The target was an immunity protein 63 domain-containing protein from Flavobacterium.

Target sequence: MQYIIRNRIDNEGKMYRVDIDFIPENLSLSAFFSQINLIYYPDFIIDIYSSSSTGYEYISLRMFSDIDWEDQLWIKSVMGRELCLGEIFLHHEFMGDNIISESLFDKILYDYSIKILDTYKEDNNLNNDYINWYQDENGKKNLHWKKDMIHSLSKLSQKIALEKK

Starting minibinder: MYPRLIEERGKVSPSLLLLADFLADYIRRKAKSLEETKTEVYISKEGNVLTVIADGRIVTVTLRKNDTGEVDTVIMEIVEN

Folding the sequences together gives this model.
């Protein structure tokens, strides 16, 4: 599986976004990355660093180390097999399901996150978008976002270094 | 199986706006790469509706805006042949 991480301008022409294209095409996986909430992004990276299942609206991510027998029944029913050691199940409510190795996902997430960090050069850029990724449902902002991103990516990099073996 | 998403009136989730934006861009890029395919992009007279149709796949992303310009409805439909 190959991938290309790129910038695009949004449909209103107001701000840059980051997308990822897969070869062969995997639209549900591309949609998954495009929908990661920027305000909670450092927390999402920490969840992945910790091998913890997580999710957000329309999306569920299940780690083999963190699932129960009911999750395995669900995964088997939609994928035709159980999740194995070192695998992640990604469920997108509308775009489809994927099984991907944890080590590959961690590497892709790291590369994608570097592009995210490069694209949003100043912390206040998260506050200039009328799309609500910089605010939660209560209008909360992450004023230390850049610092938290750098910290969380350092953790993820440590995990990836251990996985290379 | 192609779920249709209809949000409640008034407040559309940020995740749905991101998905709609992603899909609109995807369809536009696919339309550019398929010269022999009839591909049409419709934006309503009021600017409240974006519908993108790609030959061989029908993807409709409809955004409705209220009088203040805020998106208050998203309808998305994906049909593959």
């Amino acid at each position: 599986m190959q991938y290309i991480i790129r910038n695009r301008i949004d449909n209103e022409g107001k701000m840059y976004r980051v997308d990822i294209d897969f070869i062969p095409e995997n639209l549900s996986l591309s949609a998954f990355f495009s929908q990661i909430n920027l305000i909670y992004y450092p927390d999402f990276i920490i969840d992945i660093y910790s091998s913890s299942s997580t999710g957000y609206e329309y999306i569920s991510l299940r780690m083999f180390s963190d699932i129960d027998w009911e999750d395995q029944l669900w995964i088997k029913s939609v994928m035709g097999r159980e999740l194995c050691l070192g695998e992640i199940f990604l469920h997108h409510e509308f775009m489809g399901d994927n099984i991907i190795s944890e080590s590959l996902f961690d590497k892709i997430l790291y590369d994608y996150s570097i592009k995210i960090l490069d694209t949003y050069k100043e912390d206040n850029n998260l506050n200039n978008d009328y799309i609500n990724w910089y605010q939660d449902e209560n209008g909360k902002k992450n004023l230390h976002w850049k610092k938290d991103m750098i910290h969380s990516l350092s953790k993820l990099s440590q995990k990836i270094a251990l996985e290379k073996k | 199986m192609y779920p249709r998403l209809i949000e409640e009136r008034g407040k559309v989730s940020p995740s749905l706006l991101l998905l709609a934006d992603f899909l609109a861009d995807y369809i536009r890029r696919k339309a550019k790469s398929l010269e022999e395919t009839k591909t049409e992009v419709y934006i309503s007279k009021e600017g409240n509706v974006l519908t993108v149709i790609a030959d061989g796949r029908i993807v409709t992303v409809t955004l409705r805006k209220n009088d203040t310009g805020e998106v208050d409805t998203v309808i998305m439909e994906i049909v593959e042949n």

All structures and binding effects described here were predicted by computation, and none is an experimental finding.

Methionine in place of the binder's Leu5 made no appreciable difference to predicted binding. Neither hydrophobic side chain kept steady contact with the target from this first-strand position, although the pose shifted. The starting design remained the running best.

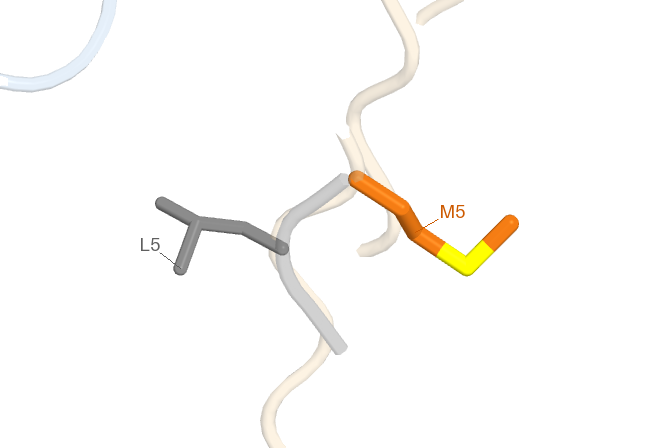
Methionine in place of Leu5, with the old binder overlaid on the new pose, in the close-up colours of gray for old side chains, orange for new and blue for target residues (none near enough here). Throughout, dashed lines are the polar contacts of just the one model drawn; the discussion ignores those that don't recur across predictions.

As for proline in place of Lys30, the binder was predicted to bind worse. The helical lysine had formed a salt bridge with target Glu25, and the variant had no reliable pose. Proline removes the charge and cannot donate a backbone hydrogen bond within a helix, and either could have contributed.

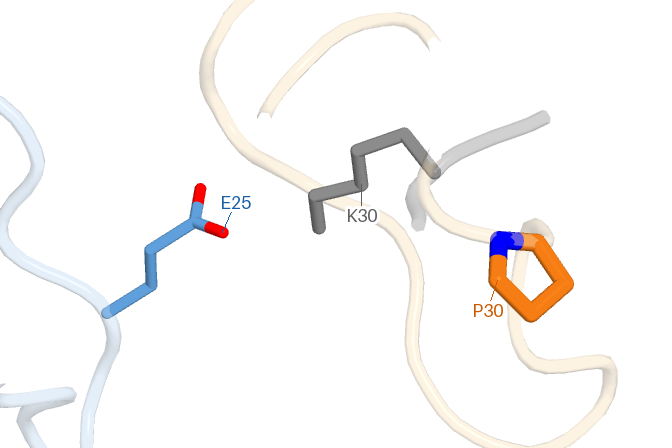
Proline in place of Lys30, with target Glu25.

Phenylalanine in place of Tyr42 was computed to be favorable, and the variant became the running best. Neither ring steadily touched the target from the second strand. The pose shifted and binder Leu18 lost its packing on target Trp133, so the contacts did not explain the gain.

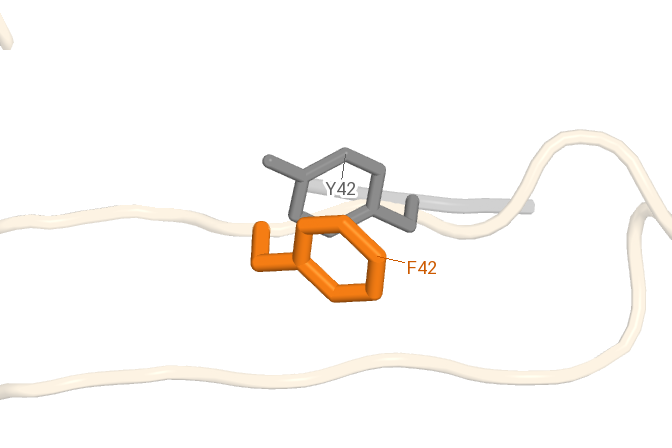
Phenylalanine in place of Tyr42, with the old binder overlaid on the new pose and no target residue in range.

Leucine in place of Phe22, asparagine in place of Asp55 and isoleucine in place of Arg57 yielded a binder predicted to grip less firmly than the running best. Leu22, in the helix, kept the ring's contacts with target Ala31 and Ser34 but exchanged Ser30 for Arg17. Position 55 made no steady contact either way, and Ile57 lost a faint touch on target Leu27. In the shifted pose, binder Leu18 and Leu19 left target Gln35. No substitution could be blamed individually.

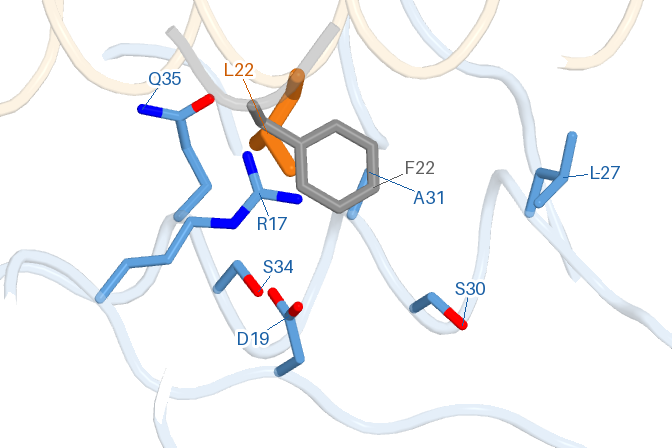
Leucine in place of Phe22, with target residues including Arg17, Ser30, Ala31 and Ser34.

In silico, asparagine in place of Asp25 lowered affinity. The helical aspartate had formed a salt bridge with target Arg8 while lying near the like-charged Asp19. Asparagine still packed on Arg8 and hydrogen-bonded to Asp19, but the salt bridge was gone, as was the packing of binder Arg29 on target Arg6. A negative charge beside these arginines was apparently worth more than relief from repulsion.

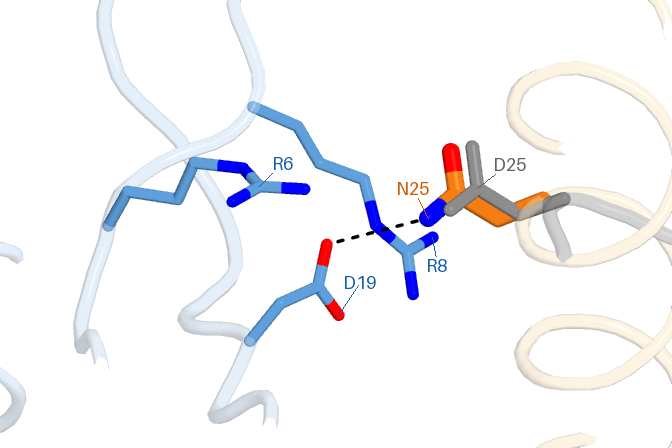
Asparagine in place of Asp25, with target Arg6, Arg8 and Asp19.

With histidine in place of Tyr2, glutamate in place of Asp25 and phenylalanine in place of Met76, the model gave a weaker binder. Of the original residues, only Asp25 had steadily engaged the target, at Arg8. The variant could not be placed with confidence, leaving the cause unresolved.

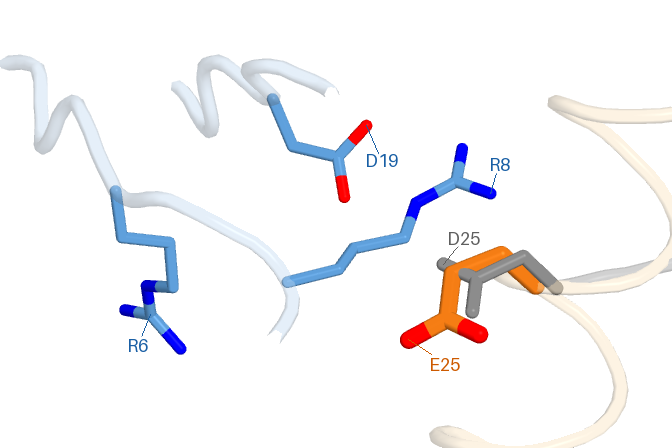
Glutamate in place of Asp25, with target Arg6, Arg8 and Asp19.

Histidine in place of Tyr2, aspartate in place of Ser44 and alanine in place of Val52 improved predicted binding and were carried forward together. None of these loop and strand positions held a steady target contact before or after. The effect may have been indirect, through the helix: binder Leu17 gained packing on target Trp133, binder Asp21 a hydrogen bond to target Tyr16, and binder Asp25 a salt bridge with target Arg6.

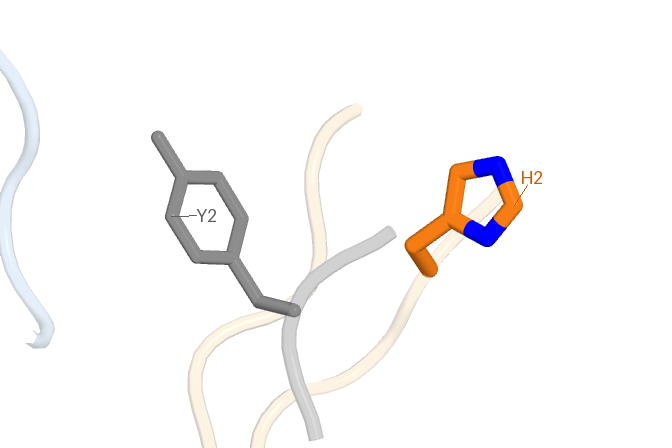
Histidine in place of Tyr2, with the old binder overlaid on the new pose and no target residue in range.

As for threonine in place of Ser13, the binder was expected to bind about as well as before, and the running best stood. The loop serine had only grazed target Tyr58, and threonine made no steady contact. Changes elsewhere may have cancelled, as target Glu25 lost its contacts with binder Tyr26 but gained a salt bridge with binder Arg57.

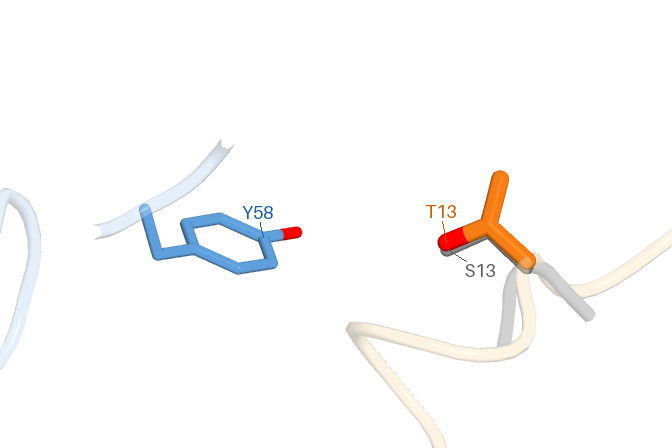
Threonine in place of Ser13, with target Tyr58.

Isoleucine in place of Arg57, tested alone, was unfavorable in the prediction. The loop arginine had hydrogen-bonded to the backbone of target Met95, whereas the shorter, nonpolar isoleucine made no steady contact. Binder Ile78 also lost its packing on target Phe94, suggesting that the arginine helped secure the binder against this target loop.

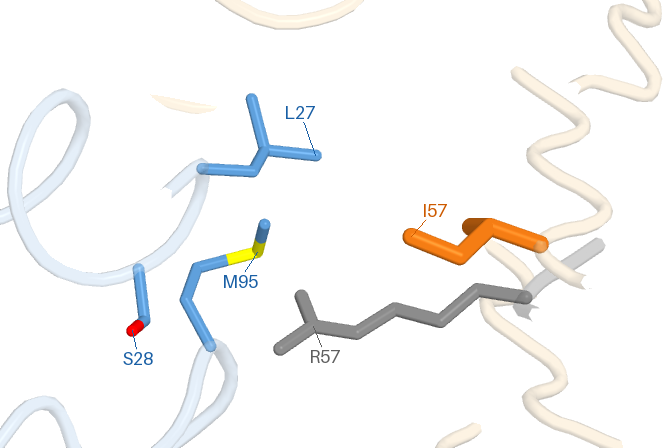
Isoleucine in place of Arg57, with target Leu27, Ser28 and Met95.

Glutamate in place of Asp25, now on its own, yielded a binder modelled to grip far more firmly, and this became the running best. Glutamate kept the packing on target Arg8 and no longer lay close to Asp19, but it lost the salt bridges with Arg6 and Arg8. Binder Leu19 gained packing on target Gln35, and binder Leu23 on target Leu27. The longer side chain may have let the helix settle better while retaining the charge that asparagine lacked, though its own contacts hardly explained so large a gain.

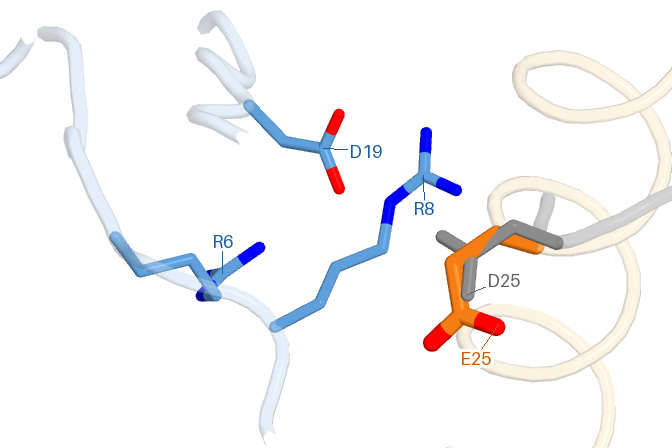
Glutamate in place of Asp25, with target Arg6, Arg8 and Asp19.

In silico, asparagine in place of Leu18, tyrosine in place of Phe22 and proline in place of Asp55 reduced affinity. Leu18 had packed on target Arg17, and Asn18 hydrogen-bonded to it and to the Ser34 backbone. Tyr22 hydrogen-bonded to target Asp21 and Ser30 but gave up packing on Leu27 and Ala31. Pro55 lost all the aspartate's contacts with target Glu25, Asn26 and Leu27, including hydrogen bonds involving the backbone. The new polar contacts seemingly did not repay these losses, although no substitution was isolated.

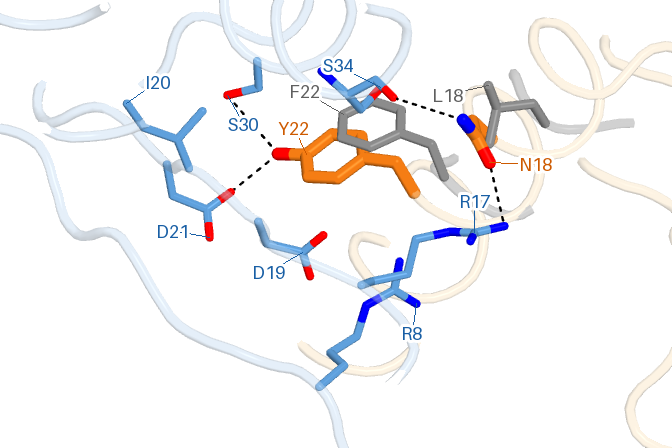
Tyrosine in place of Phe22 and asparagine in place of Leu18, with target residues including Arg17, Asp21, Ser30 and Ser34.

With leucine in place of Pro3, the model gave a much weaker binder. Neither residue steadily touched the target from the first strand, but the pose shifted. Binder Leu19 left target Gln35 and Tyr58, and binder Leu23 left target Leu27. In this sequence context, the cost probably arose indirectly from poorer seating of the helix.

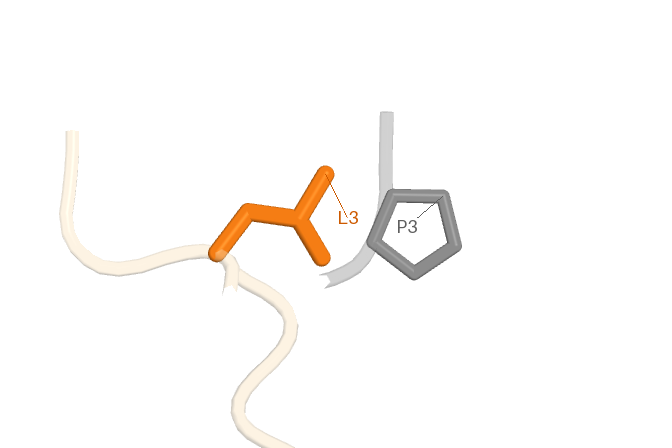
Leucine in place of Pro3, with the old binder overlaid on the new pose and no target residue in range.

Glutamate in place of Pro14 made predicted binding far worse. The proline had no steady target contact, and glutamate merely brushed target Asn37. Binder Leu19 lost target Tyr58, and binder Arg29 lost packing on target Asp19. Proline often suits the start of a helix, so its role here may have been structural.

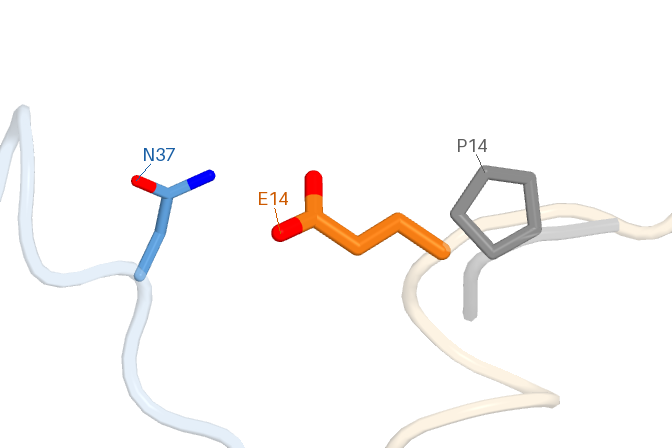
Glutamate in place of Pro14, with target Asn37.

As for glutamate in place of Arg4, the binder was predicted to bind far worse. From the first strand, arginine had hydrogen-bonded to the backbone of target Glu93 and packed on Phe94, whereas glutamate scarcely reached Phe94. Glutamate cannot donate that bond, and its charge probably suited the neighborhood of Glu93 poorly. Binder Leu23 and Tyr26 also lost contacts with target Leu27 and Glu25, respectively.

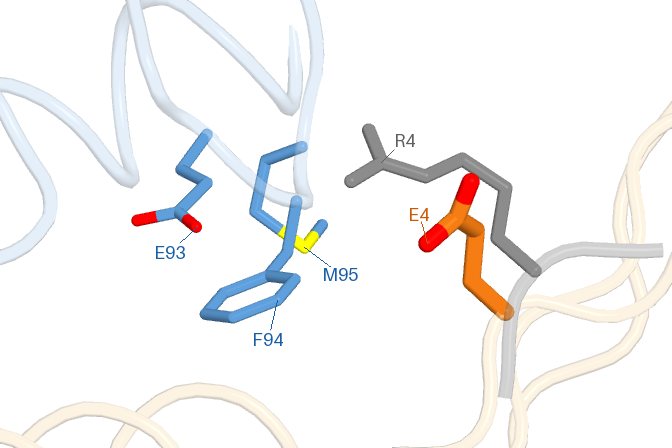
Glutamate in place of Arg4, with target Glu93, Phe94 and Met95.

Valine in place of Ile78 was computed to be strongly unfavorable. In the last strand, isoleucine had packed on target Met95, while valine, a carbon smaller, packed on Phe94. Again binder Leu23 lost target Leu27 and binder Tyr26 lost target Glu25, suggesting that a small change in sheet packing carried through to the helix.

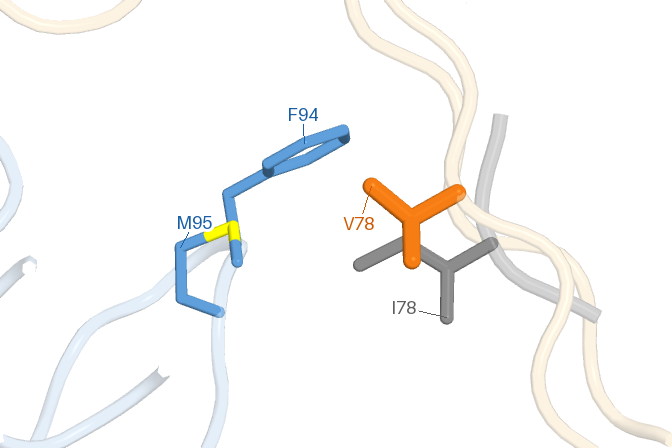
Valine in place of Ile78, with target Phe94 and Met95.

Glutamine in place of Leu19, threonine in place of Asp21 and valine in place of Arg29 yielded a binder expected to grip far less firmly. Leu19 had packed among target Gln35, Tyr58, His92, Phe94 and Met95. Binder Asp21 had formed a salt bridge with target Arg8, and binder Arg29 with target Asp19 and Asp21. No dependable pose emerged, plausibly because a hydrophobic anchor and charge pairing were removed together.

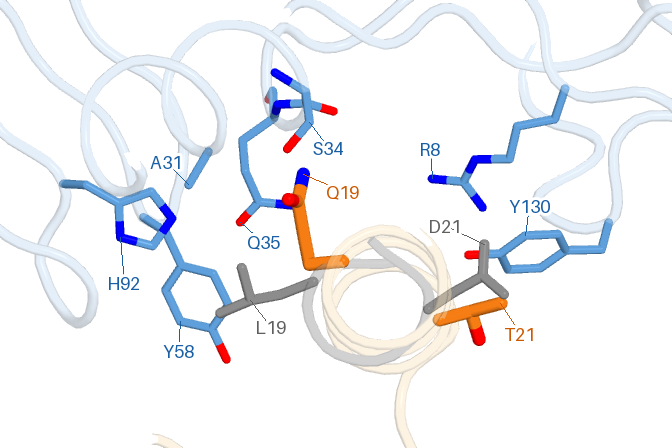
Glutamine in place of Leu19 and threonine in place of Asp21, overlaid on the earlier pose, with target residues including Arg8, Gln35, Tyr58 and His92.

In silico, leucine in place of Pro3, threonine in place of Ser13 and methionine in place of Glu40 raised affinity, giving a new running best. None of the original residues had made steady contact. In the shifted pose, Leu3 formed a backbone hydrogen bond with target Tyr16, Thr13 packed on and hydrogen-bonded to target Glu57, and Met40 grazed target Leu27. Binder His2 gained packing on target Asp10 and Tyr16, and binder Leu5 on target Tyr130, while binder Arg4 lost its bond to target Glu93. Leu3 alone had been very unfavorable and Thr13 neutral in an earlier background, so the gain appeared to depend on context. Met40 was never tested separately.

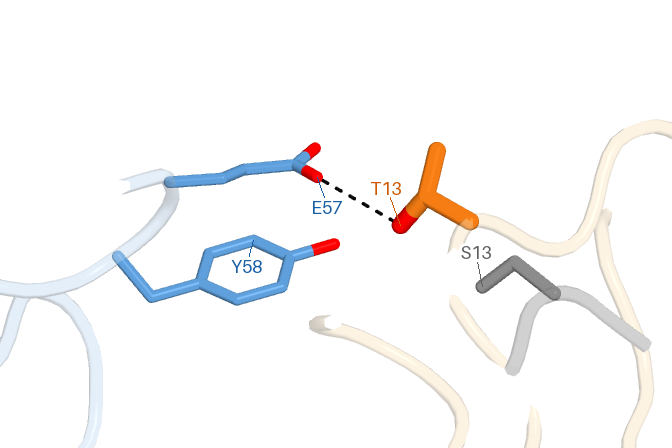
Threonine in place of Ser13, with target Glu57 and Tyr58.

With phenylalanine in place of Met76, modelled binding was much like that of the running best, which was retained. Both side chains packed on target Tyr130 from the last strand, suggesting that either hydrophobic shape sufficed. Binder Leu16 gained packing on target Tyr58, while binder Glu25 lost a salt bridge with target Arg6.

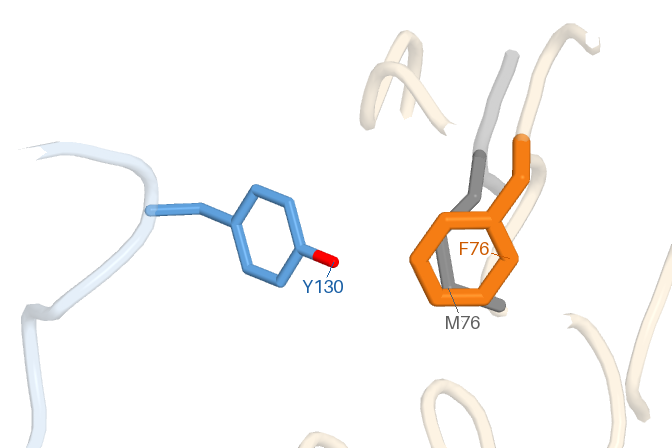
Phenylalanine in place of Met76, with target Tyr130.

The best design overall carried His2, Leu3, Thr13, Glu25, Met40, Phe42, Asp44 and Ala52. It was predicted to bind far better than the starting design, with a confidently modelled interface.

Final sequence: MHLRLIEERGKVTPSLLLLADFLAEYIRRKAKSLEETKTMVFIDKEGNVLTAIADGRIVTVTLRKNDTGEVDTVIMEIVEN

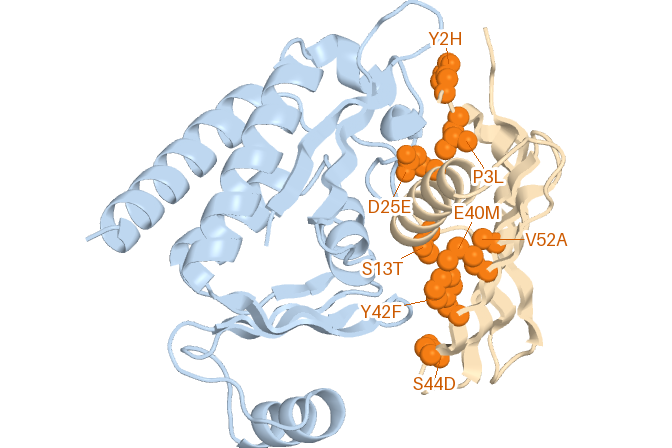
The final complex, with the target in pale blue, the binder in pale orange and side chains that differ from the start as orange spheres.

The predictions favored a binder helix with a hydrophobic center: Leu18 on target Gln35, Leu19 on target Gln35, Tyr58 and His92, Phe22 on target Leu27, Ser30, Ala31 and Ser34, and Leu23 on target Met95. Variants altering positions 18, 19 or 22 all fared worse, though each carried other substitutions. Complementary charges flanked this center. Binder Asp21 and Glu25 faced the target's arginines, with glutamate preferred at position 25 in the later background, while binder Arg29 paired with target Asp21 and binder Lys30 with target Glu25.

Around the helix, the favored design placed binder Thr13 at target Glu57, its N-terminus along target Tyr16, Phe42 and Leu50 on target Phe94, and Leu5 and a large hydrophobic residue at position 76 on target Tyr130. The predictions argued against neutralizing binder position 25, putting proline at 30, replacing Pro14 or Arg4 with glutamate, replacing Arg57 with isoleucine, or shortening Ile78. Several of these residues made no steady contact in the final pose, and substitutions away from the target could matter greatly, so such preferences were best judged within each sequence and pose.